A small binder on a bacterial protein's helical face

The target is a cytosolic protein from bacteria, and the binder is a 78-residue minibinder. It covers a mostly helical patch of the target that offers three kinds of surface. Pro67, Ile68, Ile70 and Ala71 give it a nonpolar strip. Lys72, Ser74 and Glu75 bring charge and polarity right beside that strip. Asp78 and Asn79 lie just beyond, with Arg93 on another part of the surface.

Target sequence: MALNNWAYIYLSPGFSPEKNTITTGNHQCKFTAIGIDFNDKERVIPISKQLVKDGVQMIELCGGFGPIWIAKVSEAVDNAVPVGSVAYGPEARQPMLDLLAPDDMKKEND
Starting binder sequence: SNSFFFFFLPEDDFDNLTDEDLLYLARYVARAIFGKEAARGLTLDNIPDKELDGNVLRVFVRDPERDIPFSFPLIKLQ

In the starting model, the binder's first strand lays Phe7 and Leu9 against the nonpolar strip. Its second helix supplies most of the rest: Asp21, Tyr24, Leu25, Arg27, Tyr28 and Arg31. Arg40, on the third helix, pairs with the target's Asp78, and Gln78, near the binder's end, uses its backbone to hydrogen-bond the target's Arg93. Everything here is computed: a structure prediction model's score for the interface, not a laboratory assay, decides whether a change counts as better or worse. In each round, changes are made to the parent sequence, the best design so far.

The first round makes one change, Arg27 to His, in the binder's second helix. It is predicted to diminish binding, so the parent sequence stays. Arg27 forms a salt bridge with the target's Glu75. With His there, the model no longer settles on a clear placement, so no new contact can be read. A likely reason is charge: His is mostly neutral near neutral pH and makes a weaker partner for an acid.

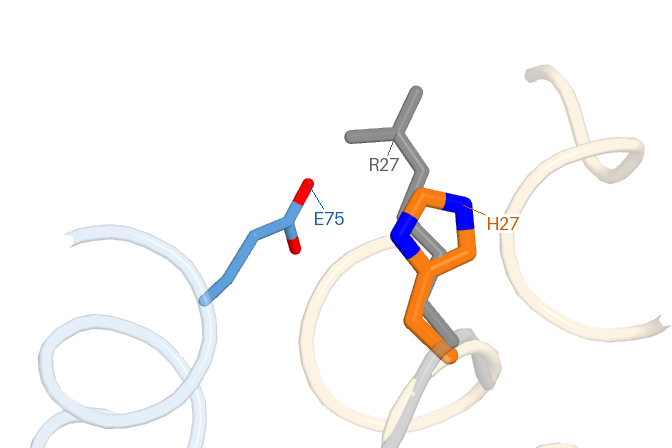
Close-up of Arg27 to His, with the old side chain in gray, the new one in orange and the target's Glu75 in blue. These views use one predicted model apiece and draw its polar contacts as dashes; only those that persist from model to model count as bonds in the text.

The next round pairs Tyr24 to Arg with Tyr28 to Phe, both on the second helix. The predicted effect is negative, and neither change is kept. In the parent sequence, Tyr24 lies against the target's Lys72 and Glu75, while Tyr28 covers Ile70, Ala71 and Ser74. The model gives no reliable placement for the new pair. Arg24 gives up an aromatic ring and adds positive charge near Lys72, which may hurt, but the two changes can't be separated.

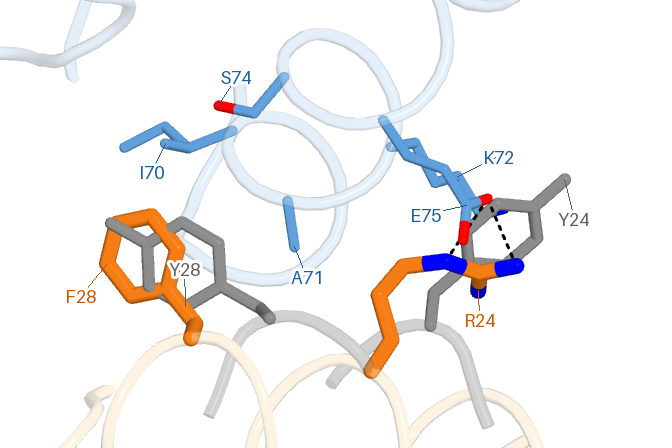
Close-up of Tyr24 to Arg and Tyr28 to Phe, with the target's Ile70, Ala71, Lys72, Ser74 and Glu75.

Two prolines change in this round: Pro10 to Gln, in a loop, and Pro73 to Ala, in the fourth strand. Together they are predicted to boost binding, and both are carried forward. Neither position holds a lasting contact with the target before or after, and Tyr28 even loses its contact with the target's Ser74. The contacts therefore don't explain the gain. Removing proline's rigid ring may suit the binder's own fold, though that is only an inference.

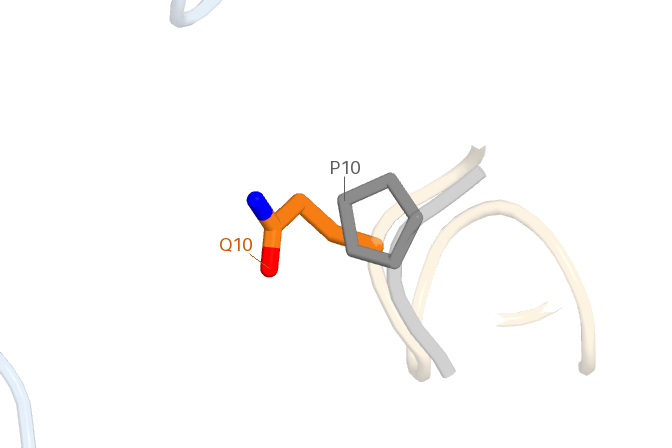
Close-up of Pro10 to Gln, where no target residue is close enough to be drawn.

Phe34 to Tyr comes next, a change that adds one hydroxyl to a ring on the second helix. The predicted effect is close to nil, and the parent sequence is retained. Residue 34 has no stable contact with the target in either form. Tyr28 regains its contact with the target's Ser74, but that alone brings no clear benefit.

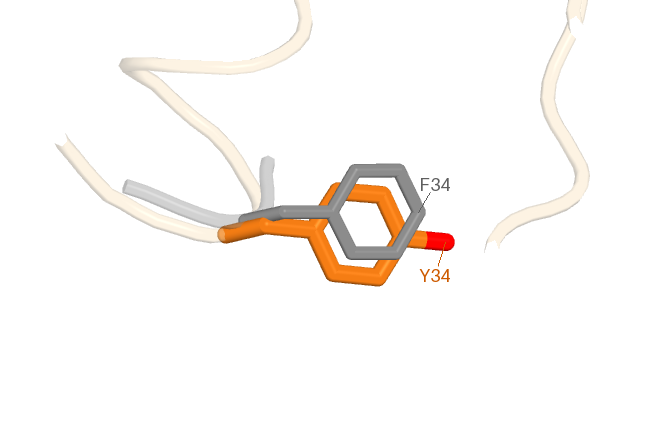
Close-up of Phe34 to Tyr, where no target residue is close enough to be drawn.

Now the first strand changes, with Phe8 to Leu and Leu9 to Tyr. The pair is predicted to diminish binding and is dropped. Leu9 had rested on the target's Pro67 and Ile68; Tyr9 instead meets Met96. Leu8 now sits against Pro67, where Phe8 had only a marginal contact. Phe6 also reaches Pro67 and Leu77 reaches Leu97, while Phe7 loses its hold on Pro67. The strand has exchanged contacts rather than simply lost them, and the bulkier, more polar Tyr9 may be what disturbs the original packing.

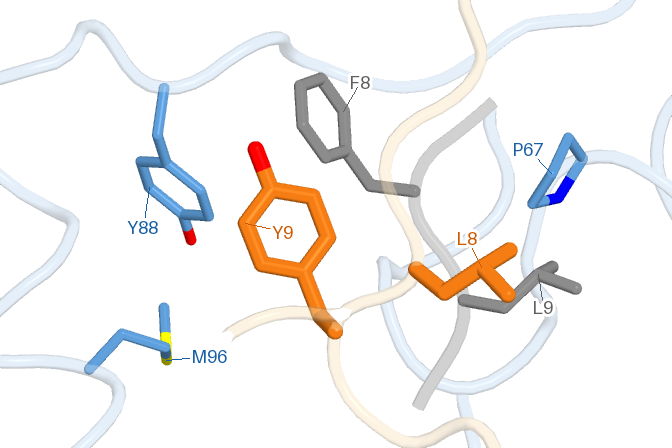
Close-up of Phe8 to Leu and Leu9 to Tyr, with the old binder laid onto the new pose and the target's Pro67, Tyr88 and Met96 shown.

Two arginines on the second helix are replaced in this round: Arg27 to Asn and Arg31 to Tyr. The predicted effect is strongly negative, so both arginines remain. Arg27 pairs with the target's Glu75, and Arg31 packs against and hydrogen-bonds Asn79. The altered binder has no trustworthy placement. Both new side chains are neutral, so the loss of positive charge is a plausible cause, with the blame unassigned between them.

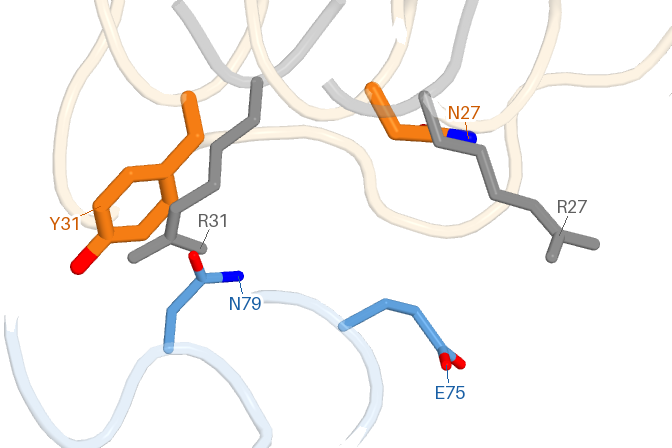
Close-up of Arg27 to Asn and Arg31 to Tyr, with the target's Glu75 and Asn79.

Asp21 to Tyr and Tyr24 to Val are tried together, again on the second helix. Binding is predicted to diminish greatly, and the parent sequence is unchanged. Asp21 touches the target's Ile68 and forms a salt bridge with Lys72; Tyr24 spans Ala71, Lys72 and Glu75. No dependable pose emerges for the pair. Tyr21 cannot supply the negative charge that Lys72 was paired with, and Val24 is much smaller than the ring it replaces, so either could contribute.

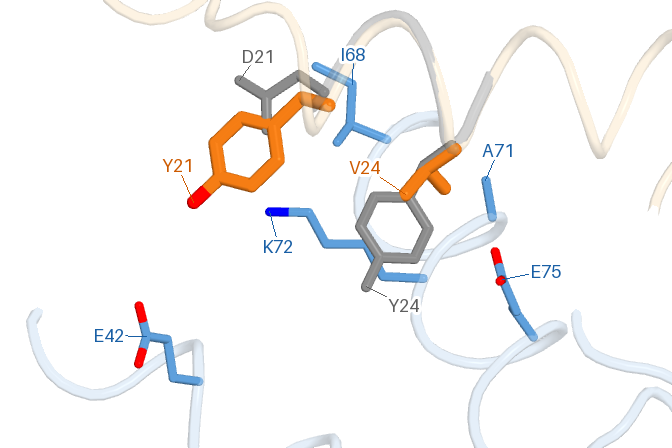
Close-up of Asp21 to Tyr and Tyr24 to Val, with the variant laid onto the earlier design's pose and the target's Glu42, Ile68, Ala71, Lys72 and Glu75 shown.

A single loop change follows, Leu17 to Val. It is predicted to boost binding and joins the parent sequence. Leu17 only grazes the target's Ile68, and the shorter Val17 does the same. Both are nonpolar, which fits an isoleucine neighbor, but the contacts give no reason for Val to do better.

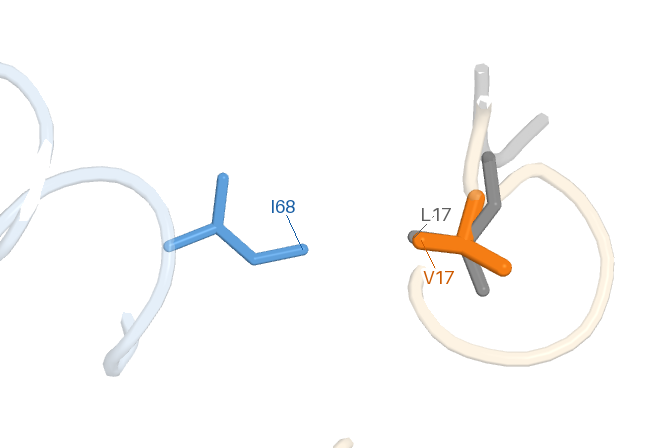
Close-up of Leu17 to Val beside the target's Ile68.

Phe7 to Leu, on the first strand, is combined with Arg27 to Tyr on the second helix. The predicted effect is negative, and by a wide margin, so neither is adopted. Phe7 packs on the target's Pro67, and Arg27 holds the salt bridge to Glu75. The model has no firm placement for the changed binder. Leu7 stays nonpolar but loses the ring, while Tyr27 loses the positive charge; the second loss looks the more serious, though this round cannot prove it.

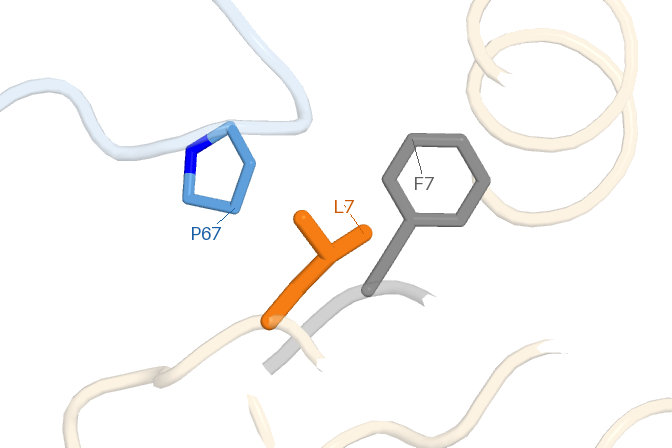
Close-up of Phe7 to Leu, with the target's Pro67.

Phe8 to Met and Arg31 to Glu are the next changes. They are predicted to diminish binding, and the parent sequence carries on. Met8 keeps the same slight contact with the target's Pro67 that Phe8 had. Glu31 still packs against and hydrogen-bonds Asn79, and the binder's Lys36 gains a salt bridge and a hydrogen bond to Asp78. By contacts alone this looks like an improvement, so they don't explain the result. Reversing the charge at residue 31, in a neighborhood that includes the acidic Asp78, may carry a cost.

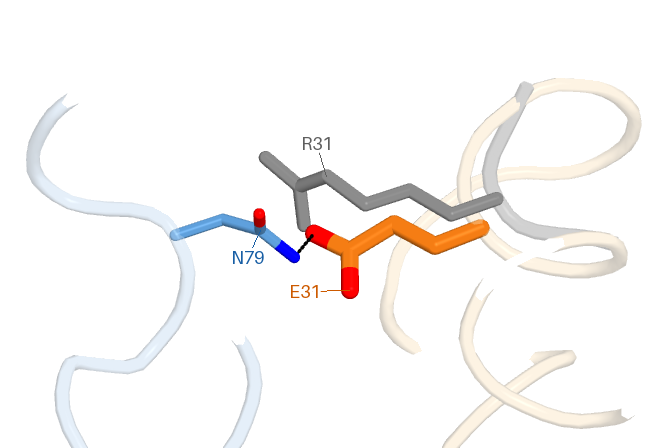
Close-up of Arg31 to Glu, with the target's Asn79.

Pro48 to Ala, in the second strand, is paired with Val56 to Thr, in the third. The predicted effect is positive, and both become part of the parent sequence. Neither residue has a steady contact with the target, before or after. Any benefit probably comes through the binder itself: Ala lacks proline's ring, and Thr is close to Val in size but more polar. Which change matters is unknown.

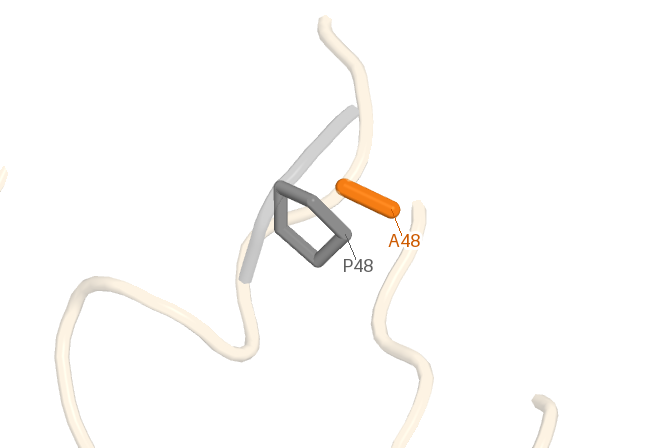
Close-up of Pro48 to Ala, where no target residue is close enough to be drawn.

This round joins Leu9 to Gln with Asp21 to Phe. Binding is predicted to fall sharply, and both original residues stay. Leu9 packs on the target's Pro67, while Asp21 touches Ile68 and pairs with Lys72. Once more the altered binder has no clear pose. The swap places a polar side chain against a nonpolar residue and an uncharged ring beside a lysine, two mismatches that could each do harm.

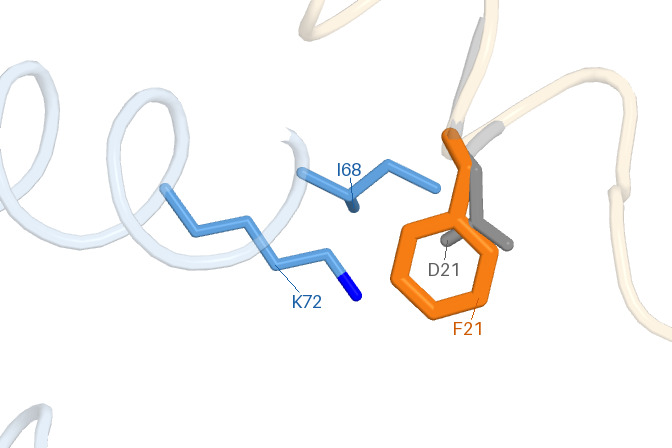
Close-up of Asp21 to Phe, with the variant laid onto the earlier design's pose and the target's Ile68 and Lys72 shown.

Phe4 to Asp, in the loop near the start of the chain, comes with Ile33 to Lys on the second helix. Together they are predicted to boost binding, and both are kept. Neither residue has a lasting target contact in either form. Elsewhere, Arg40 loses its salt bridge with the target's Asp78, and Leu77 no longer packs on Arg93. The gain thus arrives despite fewer contacts, which leave it unexplained. Charged side chains may simply suit these positions better if they face water.

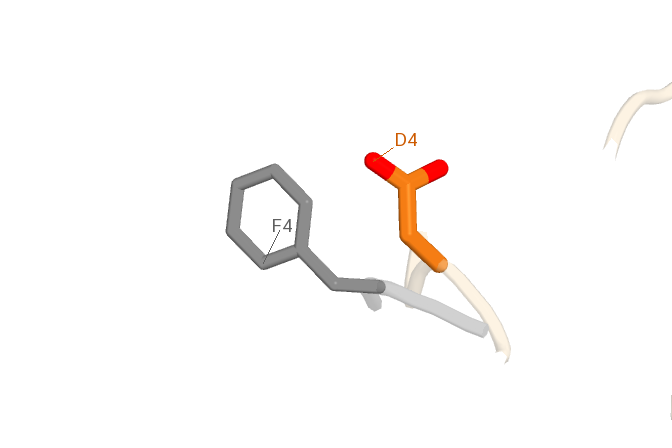
Close-up of Phe4 to Asp, where no target residue is close enough to be drawn.

Asp21 to Tyr returns, this time with Arg27 to Lys. The pair is predicted to diminish binding strongly, and the parent sequence holds. Asp21's salt bridge to the target's Lys72 and Arg27's to Glu75 are both at stake, and the new model is too uncertain to show what replaces them. Lys27 keeps the positive charge, so the missing negative charge at residue 21 is a reasonable suspect, although Lys is also shaped differently from Arg.

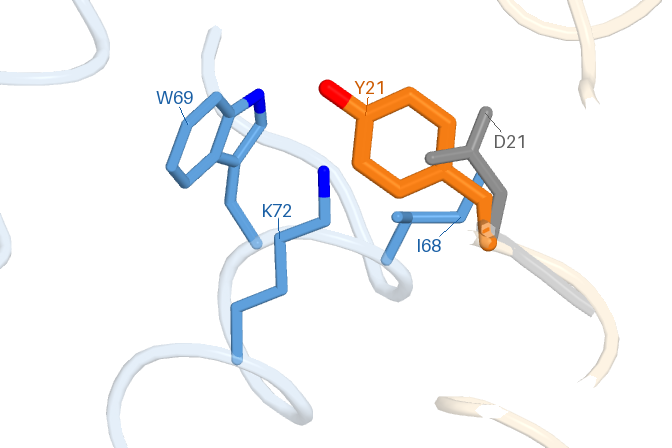
Close-up of Asp21 to Tyr, with the variant laid onto the earlier design's pose and the target's Ile68, Trp69 and Lys72 shown.

Both helix tyrosines change here, Tyr24 to Asp and Tyr28 to Trp. The predicted effect is strongly negative, and neither is taken up. Tyr24 packs on the target's Lys72 and Glu75, and Tyr28 on Ile70 and Ala71. The changed binder is left without a confident placement. Asp24 loses the ring and puts a negative charge near Glu75, a likely clash of charge; Trp28 remains aromatic but is larger, and its share is unclear.

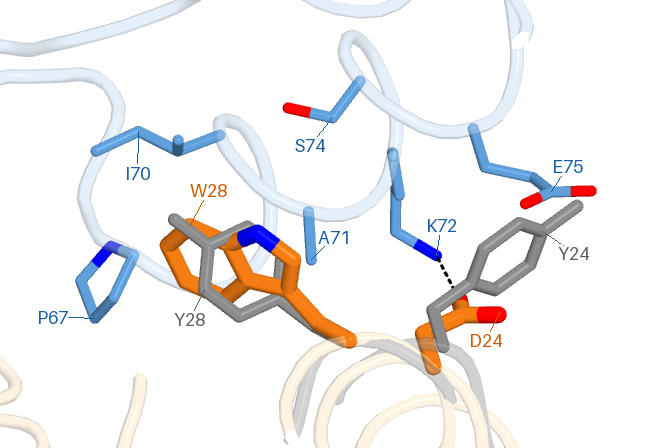
Close-up of Tyr24 to Asp and Tyr28 to Trp, with the target's Pro67, Ile70, Ala71, Lys72, Ser74 and Glu75.

Tyr24 to Arg is tried again, now alongside Gln78 to Ser near the binder's end. Binding is predicted to drop severely, and the parent sequence stands. Tyr24 covers the target's Lys72 and Glu75, while the backbone of Gln78 hydrogen-bonds Arg93. The new pose is unreliable. Ser78 could in principle offer the same backbone bond, so the loss of the aromatic ring at residue 24 is the simpler suspicion, but not an isolated cause.

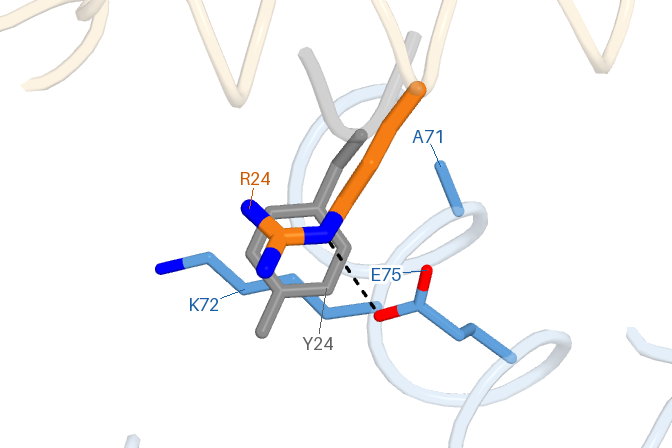
Close-up of Tyr24 to Arg, with the target's Ala71, Lys72 and Glu75.

The best design overall is the parent sequence as it stands after Phe4 to Asp and Ile33 to Lys. It also carries Pro10 to Gln, Leu17 to Val, Pro48 to Ala, Val56 to Thr and Pro73 to Ala, and its predicted binding is far better than the starting design's.

Final binder sequence: SNSDFFFFLQEDDFDNVTDEDLLYLARYVARAKFGKEAARGLTLDNIADKELDGNTLRVFVRDPERDIPFSFALIKLQ

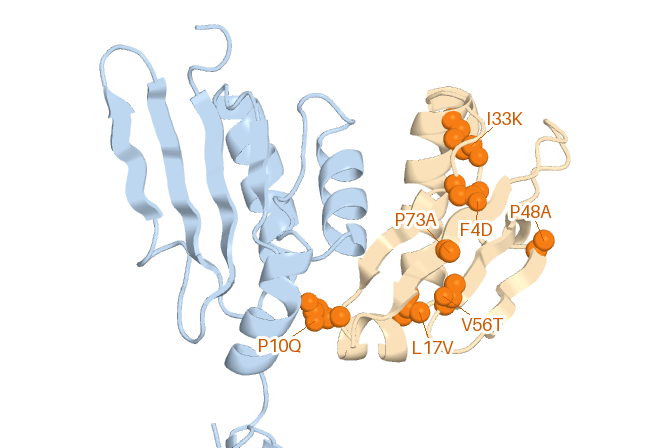
The whole final complex, with the target in pale blue, the binder in pale orange and the side chains that differ from the start shown as orange spheres.

What this target wants, as far as the predictions go, is a nonpolar strand edge beside a helix of well-matched charges and rings. They favor Phe7 and Leu9 against the target's Pro67, with Leu25, never varied here, on Ile68. Asp21 should stay acidic to pair with Lys72; Tyr and Phe there appear only in strongly losing pairs. Arg27 has the clearest support, since His alone is unfavorable and Asn, Tyr and Lys all sit in losing pairs. Tyr24 seems to need its aromatic ring, as Arg, Val and Asp all fare badly in company. Tyr28 is best left alone over Ile70 and Ala71, though Phe and Trp were tested only alongside changes at Tyr24. Arg31 is favored near Asn79, with the same caution about paired changes, and the backbone bond from Gln78 to Arg93 is worth preserving.

The things to avoid are lost or reversed charge opposite Lys72 and Glu75, and polar side chains against Pro67. The predicted gains all come from positions with little or no target contact, so the predictions favor keeping the contact residues and looking for improvement in the rest of the binder.